Scientist: The binder covers a surface of the RTX toxin-activating lysine-acyltransferase where helices, strands and loops form a hydrophobic patch beside a pair of aspartates.

The target sequence is: MQKIDPALGATTTEVNSAIYETVGQIVSLLSHSPMHRHFPVSDVTDLILPPVLKGQYRLYKNEFGAAIALVYWGYFSDQARDKFLGCKDILSIDEWTSGSTVFVTDFIAPFGQAKSIVKDLKTNVFPNDVVYALRYEGVGKPRTSVSKFYGINAKNSA

The starting minibinder, 63 residues long, is: MSDFNFTPTQQLMLRRAAERADGSSIAWFEDLLRHITDPEDREFVQRLKDEAEAEHARRLRRR

Backbone model:
Amino acid sequence: MQKIDPALGATTTEVNSAIYETVGQIVSLLSHSPMHRHFPVSDVTDLILPPVLKGQYRLYKNEFGAAIALVYWGYFSDQARDKFLGCKDILSIDEWTSGSTVFVTDFIAPFGQAKSIVKDLKTNVFPNDVVYALRYEGVGKPRTSVSKFYGINAKNSA
Amino acid sequence: MSDFNFTPTQQLMLRRAAERADGSSIAWFEDLLRHITDPEDREFVQRLKDEAEAEHARRLRRR
């Protein structure tokens, strides 16, 4: 079955109604985050939606169907990874699928579920991959750092 | 060099707000400063707020 990407298609005759629901749930989630609730719509559409429109995200919901976390990622070339880490310009939609490096670019989990989300990524989303992500170094440390984790079927091949 | 507890996406959004340098962007930085406790993160946001205020004032003077 050929999948039509609504963001890339010249015709979107099969608009996935789930994307509209997903966007609404993402906005609801962002509203609970002091960092994210002030984002203008243009920042959401320019910086968050591109990986979501490519299906490169996972939205976590509680038992009542309310969004409690979002993780999204890119499949980066070296150039796209460096551009992302450089913080100087937005990635184009094509740069989000520019290579083979799986890079989780953001975790939005204002209710504290990061450990279970990482377990889900390792088990169900990226079982065969090395996944790169950002790790925060804590108060008084100079920066976040790039770290990596392995899906349950992936090993260091040295 | 800039080492903060913001993701690259968050840093980019904050920088874009500073470039807009409008009243709503400045109010956003003020709200963030009420919630952020990490001294380095506060310094980063304060610098962006100062830049936005300077640019806003420059636009009002327009010469």
């Amino acid at each position: 079955m050929q999948k039509i990407d609504p963001a890339l298609g010249a015709t979107t005759t099969e608009v996935n109604s789930a994307i509209y629901e997903t966007v609404g749930q993402i906005v609801s989630l962002l509203s609970h985050s002091p960092m994210h609730r002030h984002f203008p719509v243009s920042d959401v559409t320019d910086l968050i939606l591109p990986p979501v429109l490519k299906g490169q995200y996972r939205l976590y919901k509680n038992e009542f169907g309310a969004a409690i976390a979002l993780v999204y990622w890119g499949y980066f070339s070296d150039q796209a990874r460096d551009k992302f880490l450089g913080c100087k310009d937005i990635l184009s939609i094509d740069e989000w699928t520019s290579g083979s490096t799986v890079f989780v670019t953001d975790f939005i989990a204002p209710f504290g579920q990061a450990k279970s989300i990482v377990k889900d990524l390792k088990t169900n989303v990226f079982p065969n991959d090395v996944v790169y992500a950002l790790r925060y170094e804590g108060v008084g440390k100079p920066r976040t750092s790039v770290s990596k984790f392995y899906g349950i079927n992936a090993k260091n091949s040295a | 060099m800039s080492d903060f507890n913001f993701t690259p996406t968050q840093q980019l959004m904050l920088r874009r707000a500073a470039e807009r340098a409008d009243g709503s962007s400045i109010a956003w930085f003020e709200d963030l400063l009420r919630h952020i406790t990490d001294p380095e993160d506060r310094e980063f946001v304060q610098r962006l707020k100062d830049e936005a205020e300077a640019e806003h004032a420059r636009r009002l003077r327009r010469r």

How do they fit together?

Colleague: The binder's first helix lies across the patch, which includes target Phe39, Leu47 and Phe84, and reaches Asp43 and Asp46. Its second helix meets the target loop from Pro34 to Phe39. These structures are predictions, and every statement about binding is inferred from them without any measurement.

Scientist: Each step mutates the incumbent, the best binder so far. What happens with Q11L+L14R?

Colleague: Gln11 rests on target Cys87, and Leu14 on target Met35. The variant is predicted to bind far more weakly. It has no reliable pose, though a charge beside the nonpolar Met35 may be unfavorable.

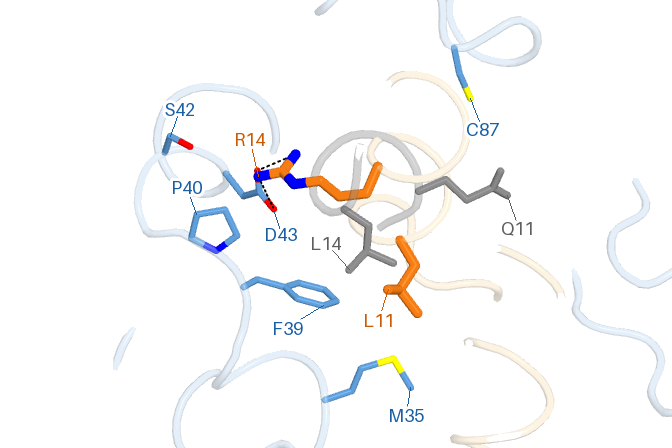
Q11L+L14R near target Cys87 and Met35, with old side chains gray, new ones orange and target residues blue. The close-ups each come from a single predicted structure, whose polar contacts are dashed; a bond that most other predictions lack is treated as absent in the text.

Scientist: And N5F+R16M?

Colleague: Asn5 touches target Tyr136, while Arg16 forms salt bridges with target Asp43 and Asp46. Weaker binding is predicted, with an uncertain placement. Methionine cannot pair with those carboxylates, which plausibly contributes.

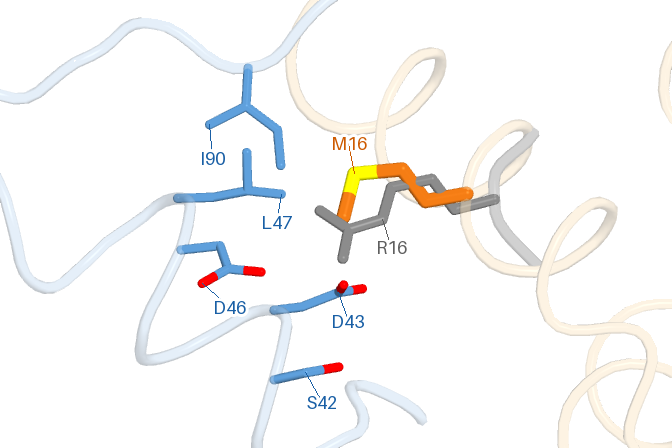
R16M beside target Asp43 and Asp46.

Scientist: What about R15M+R16Y?

Colleague: Arg15 only grazes target Cys87, whereas Arg16 holds the aspartate pair. This version is predicted to bind much more weakly. Its contacts are unresolved, but removing two positive charges near an acidic surface probably costs attraction.

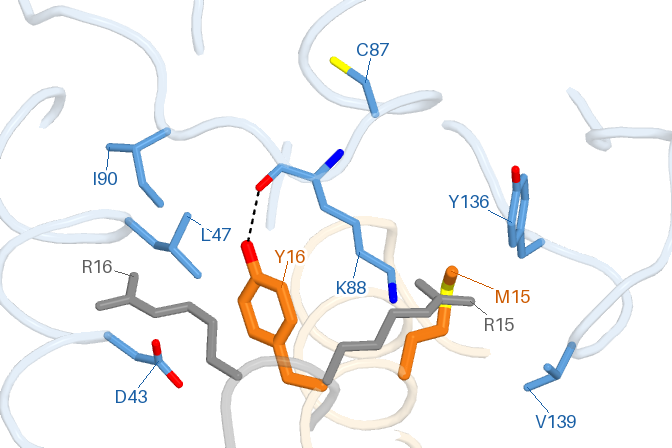
R15M+R16Y near target Asp43, Cys87 and Ile90.

Scientist: How does L12K+D31L fare?

Colleague: Leu12 nestles against target Leu47, Asp89 and Ile90. Asp31 makes a salt bridge to target Arg37 and a hydrogen bond to His38. The prediction is weaker binding, without a dependable pose. Lysine may put a charge into mostly nonpolar packing, while leucine can make neither of aspartate's polar bonds.

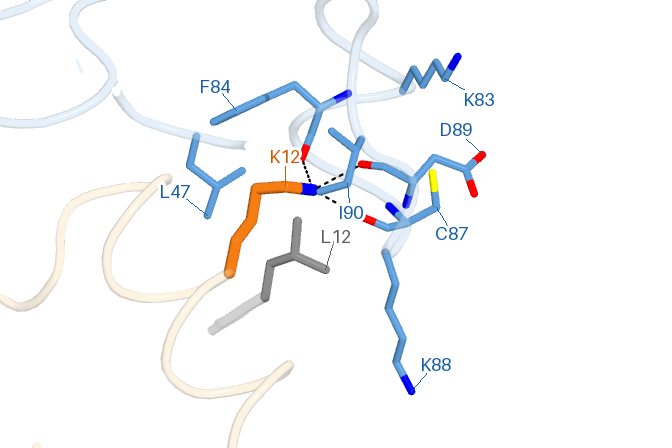
L12K among target Leu47, Asp89 and Ile90.

Scientist: What does R16H+R20W do?

Colleague: It replaces the salt-bridging Arg16 along with Arg20, which leans on target Pro40. The binder is predicted to bind far more weakly and cannot be placed with confidence. Histidine, short and mostly neutral, likely substitutes poorly for arginine.

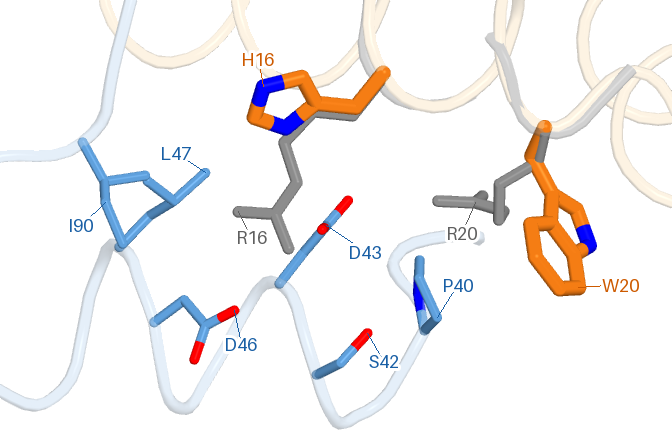
R16H+R20W laid onto the incumbent's pose, near target Pro40, Asp43 and Asp46.

Scientist: And L32M+E40R, farther along the binder?

Colleague: Leu32 contacts target Met35, and Glu40, in the third helix, skims target Gly140 and Lys141. Predicted binding is about the same, so neither mutation is kept. Met32 still touches Met35. Arg40 hydrogen-bonds to the backbone of target Gly138 but sits against the like-charged Arg143. Binder Asp31 loses its salt bridge and Thr7 its contact with target Tyr136, so gains and losses may cancel.

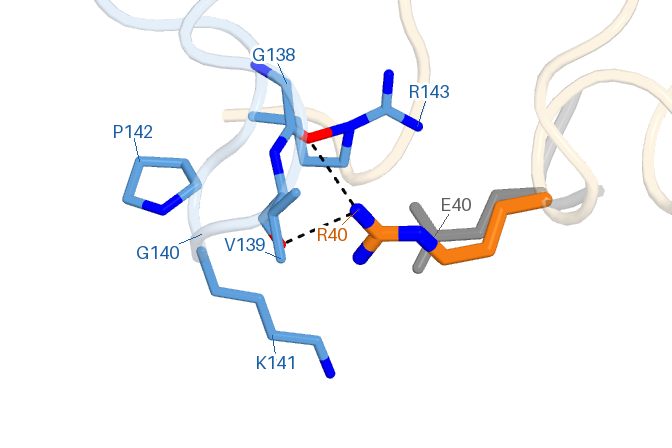
E40R near target Gly138 and Arg143.

Scientist: What comes of F4L+L32V?

Colleague: Phe4, in the binder's opening loop, brushes target Arg143 and Thr144, and Leu32 sits on target Met35. Predicted binding hardly changes, and the incumbent stays. Both replacements keep those contacts, suggesting tolerant positions. Binder Met1 gains contact with target Thr144 and Ser145, while Asp31 loses its salt bridge.

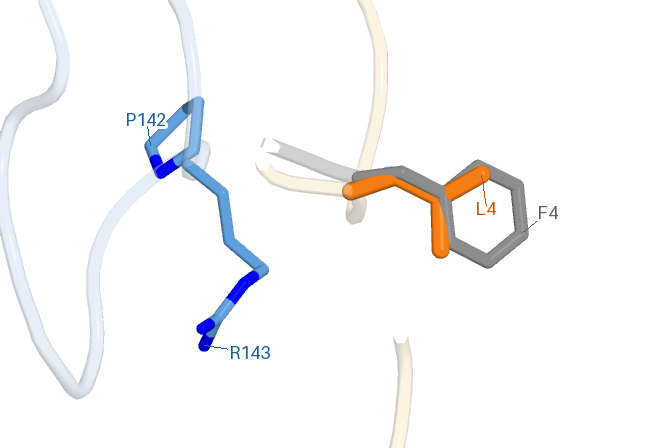
F4L beside target Pro142 and Arg143.

Scientist: How about T7P+M13I?

Colleague: Thr7, just before the first helix, touches target Leu134 and Tyr136. Met13 reaches target Phe39, Asp43, Leu47 and Ile48. This variant is predicted to bind more weakly, with no trustworthy pose. Proline might disturb the start of the helix, which threonine can cap, but the two effects cannot be separated.

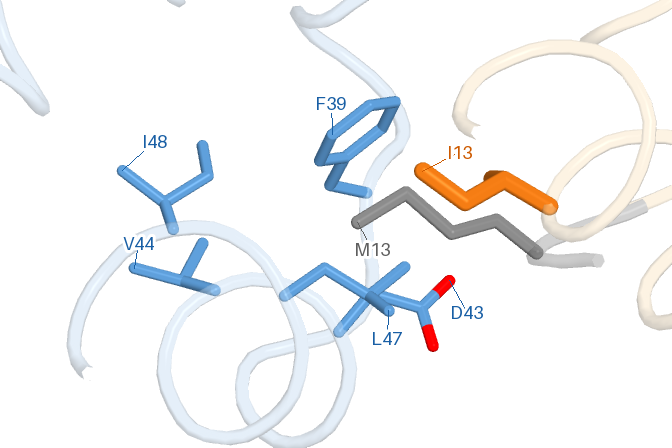
M13I near target Phe39, Leu47 and Ile48.

Scientist: What happens with T9W+L12Y?

Colleague: Both old residues touch target Leu47, with Leu12 also meeting Asp89 and Ile90. Binding is predicted to weaken. Trp9 reaches target Leu47 and Phe84, and Tyr12 lies along target Cys87 to Asp89, but the binder shifts, and its Pro8 leaves target Phe84, Leu85 and Cys87. Together the two rings may be too bulky.

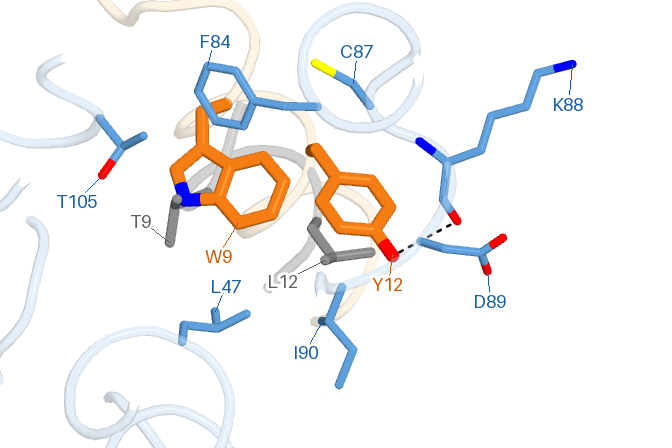
T9W+L12Y near target Leu47, Phe84 and Asp89.

Scientist: And F6Y+R16F?

Colleague: Phe6 lies against target Met35, and Arg16 pairs with the aspartates. Much weaker binding is predicted. No clear pose emerges, but phenylalanine offers the carboxylates no countercharge, a likely part of the loss.

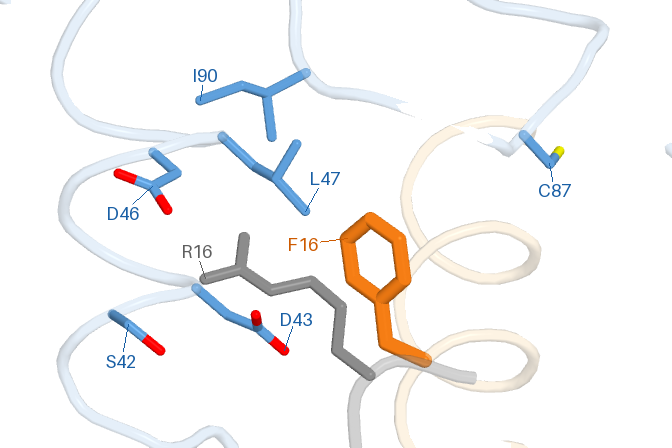
R16F beside target Asp43, Asp46 and Leu47.

Scientist: What about D3L+R16E?

Colleague: Asp3 has only a glancing contact with target Arg143, while Arg16 has its salt bridges. The result is predicted to bind far more weakly. Its position is uncertain, though glutamate would be expected to repel target Asp43 and Asp46.

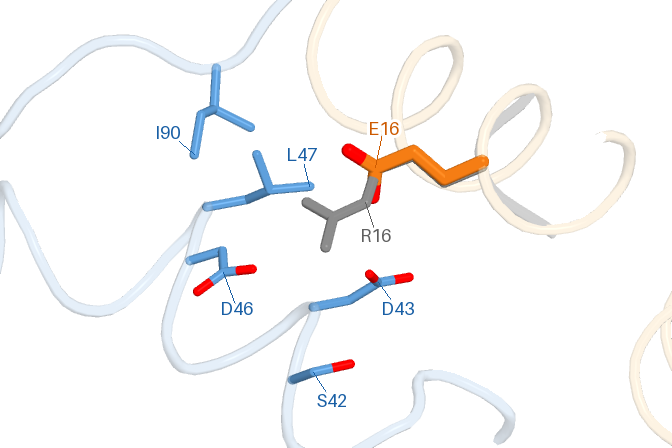
R16E laid onto the incumbent's pose, beside target Asp43 and Asp46.

Scientist: Where does R15Y+E40L lead?

Colleague: Both residues are peripheral, Arg15 near target Cys87 and Glu40 near target Gly140 and Lys141. The variant is predicted to bind about as tightly, leaving the starting design as the incumbent. Tyr15 still only grazes Cys87 and Leu40 has no stable partner, which may explain the indifference. The binder's opening loop gains backbone hydrogen bonds to target Thr144, while its Thr7 leaves target Tyr136.

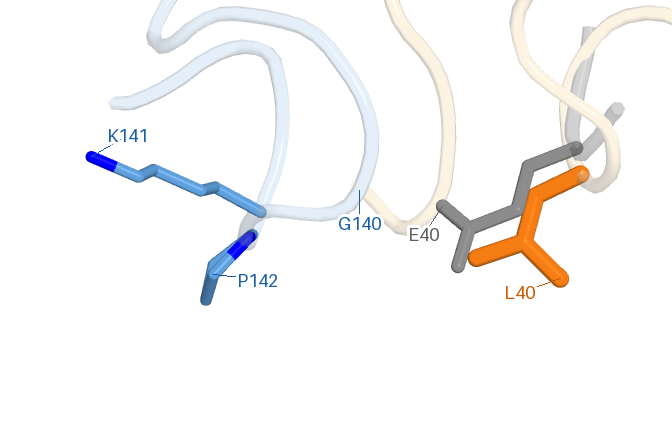
E40L near target Gly140 and Lys141.

Scientist: What does M13I+W28L do?

Colleague: Met13 reaches target Phe39, Asp43, Leu47 and Ile48, while Trp28, in the second helix, covers target His38 and Phe39. This design is predicted to bind far more tightly and becomes the incumbent. Ile13 now contacts target Met35 and Phe39, and Leu28 target Met35 and His38. Binder Ala27 gains target His38 and Asp31 gains target Pro34, although Thr9 and Leu14 lose packing.

The smaller Leu28 may let the second helix settle against the target loop. Still, neither mutation appears alone, and the weaker prediction for T7P+M13I shows that isoleucine does not guarantee a gain.

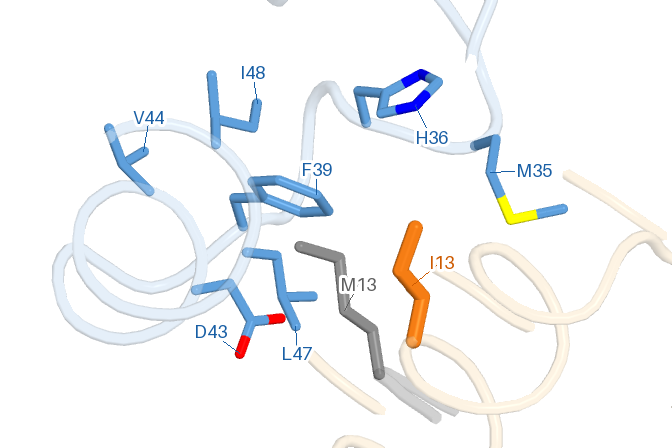
M13I near target Met35 and Phe39.

Scientist: How does Q11F+R20H fare on that background?

Colleague: Gln11 touches target Cys87, and Arg20 target Pro40. Predicted binding is much weaker, and there is no reliable pose to explain why. Histidine may lack the reach and charge that suit this spot near target Asp43.

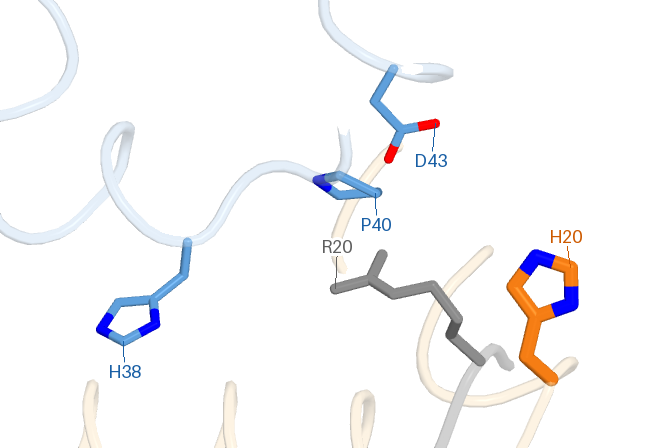
R20H near target Pro40 and Asp43.

Scientist: And T9M+L14I?

Colleague: In the incumbent, Thr9 hydrogen-bonds to the backbone of target Thr105, and Leu14 just brushes target Met35. The variant is predicted to bind more tightly, so both mutations carry forward. Met9 extends among target Leu47, Tyr72, Phe84, Thr105 and Asp106, and Ile14 restores packing against Met35, while binder Met1 leaves target Ser145. Flexible methionine may fit this pocket better than short threonine or rigid tryptophan, though either mutation could supply the gain.

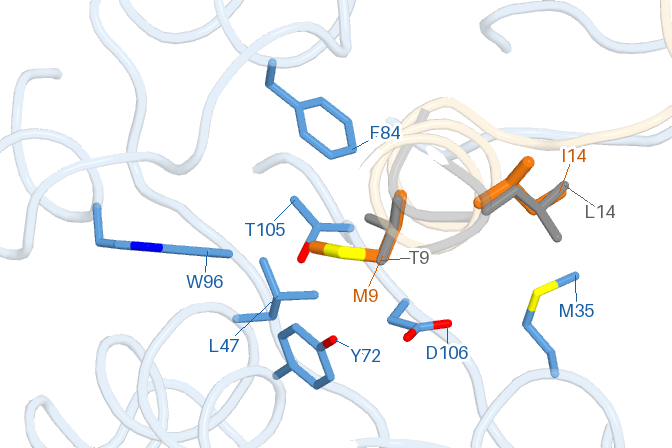
T9M+L14I with target Met35, Leu47, Tyr72 and Phe84.

Scientist: What about R16Q+L28F?

Colleague: Arg16 bridges the aspartates and also lies against target Leu47 and Ile90. Leu28 touches target Met35 and His38. The pair is predicted to make binding far weaker. Gln16 scarcely reaches target Asp43 and Ile90. Phe28 keeps leucine's partners, but binder Ala27 loses target His38 and Asp31 loses target Pro34. Both lost charge and a bulky ring at position 28 could contribute.

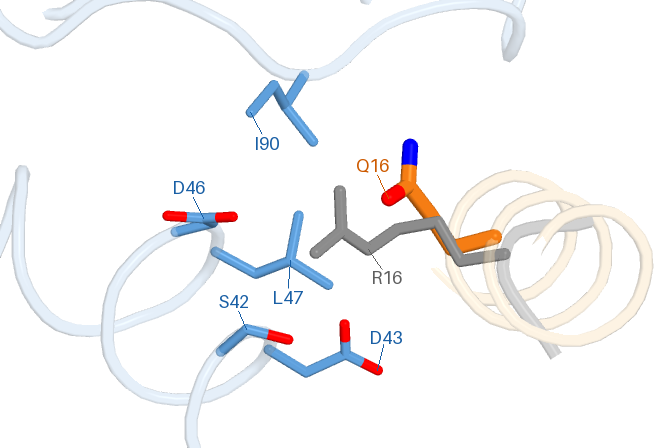
R16Q near target Asp43, Asp46 and Ile90.

Scientist: Which design comes out best overall?

Colleague: The one carrying T9M+M13I+L14I+W28L. It is predicted to bind far more tightly than the start, with a confidently modelled interface.

Its sequence is: MSDFNFTPMQQLIIRRAAERADGSSIALFEDLLRHITDPEDREFVQRLKDEAEAEHARRLRRR

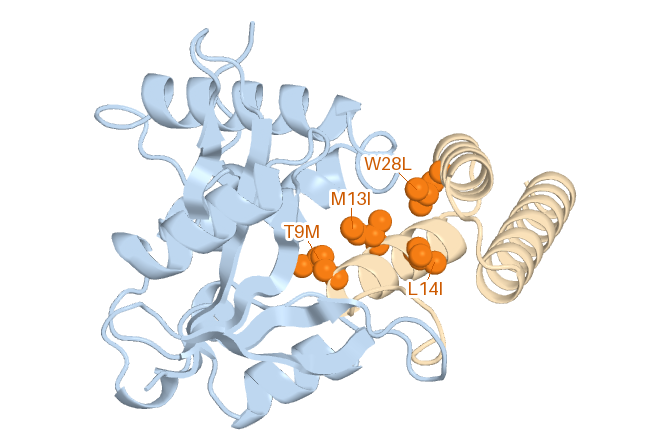
The final complex, with the target pale blue, the binder pale orange and side chains that differ from the start as orange spheres.

Scientist: So what does this target want from a binder?

Colleague: The predictions favor arginine at binder position 16, facing target Asp43 and Asp46. Every step replacing it weakens predicted binding, although always alongside another mutation. In the final model, binder Arg20 also pairs with target Asp43, and binder Asp31 with target Arg37.

They also favor nonpolar side chains of moderate size. Binder Pro8 sits by target Phe84, Met9 enters the pocket beside target Tyr72, and Leu12 meets target Leu47 and Ile90. Binder Ile13, Ile14 and Leu28 gather around target Met35. Binder positions 4, 15, 32 and 40 look more forgiving.

With the caution that all mutations come in pairs, the predictions argue against positive charges at binder positions 12 and 14, proline at 7, large rings at 9 and 12 together or at 28, and replacing Gln11 or Arg20. Above all, they argue against leaving the target's aspartate pair without the binder's Arg16.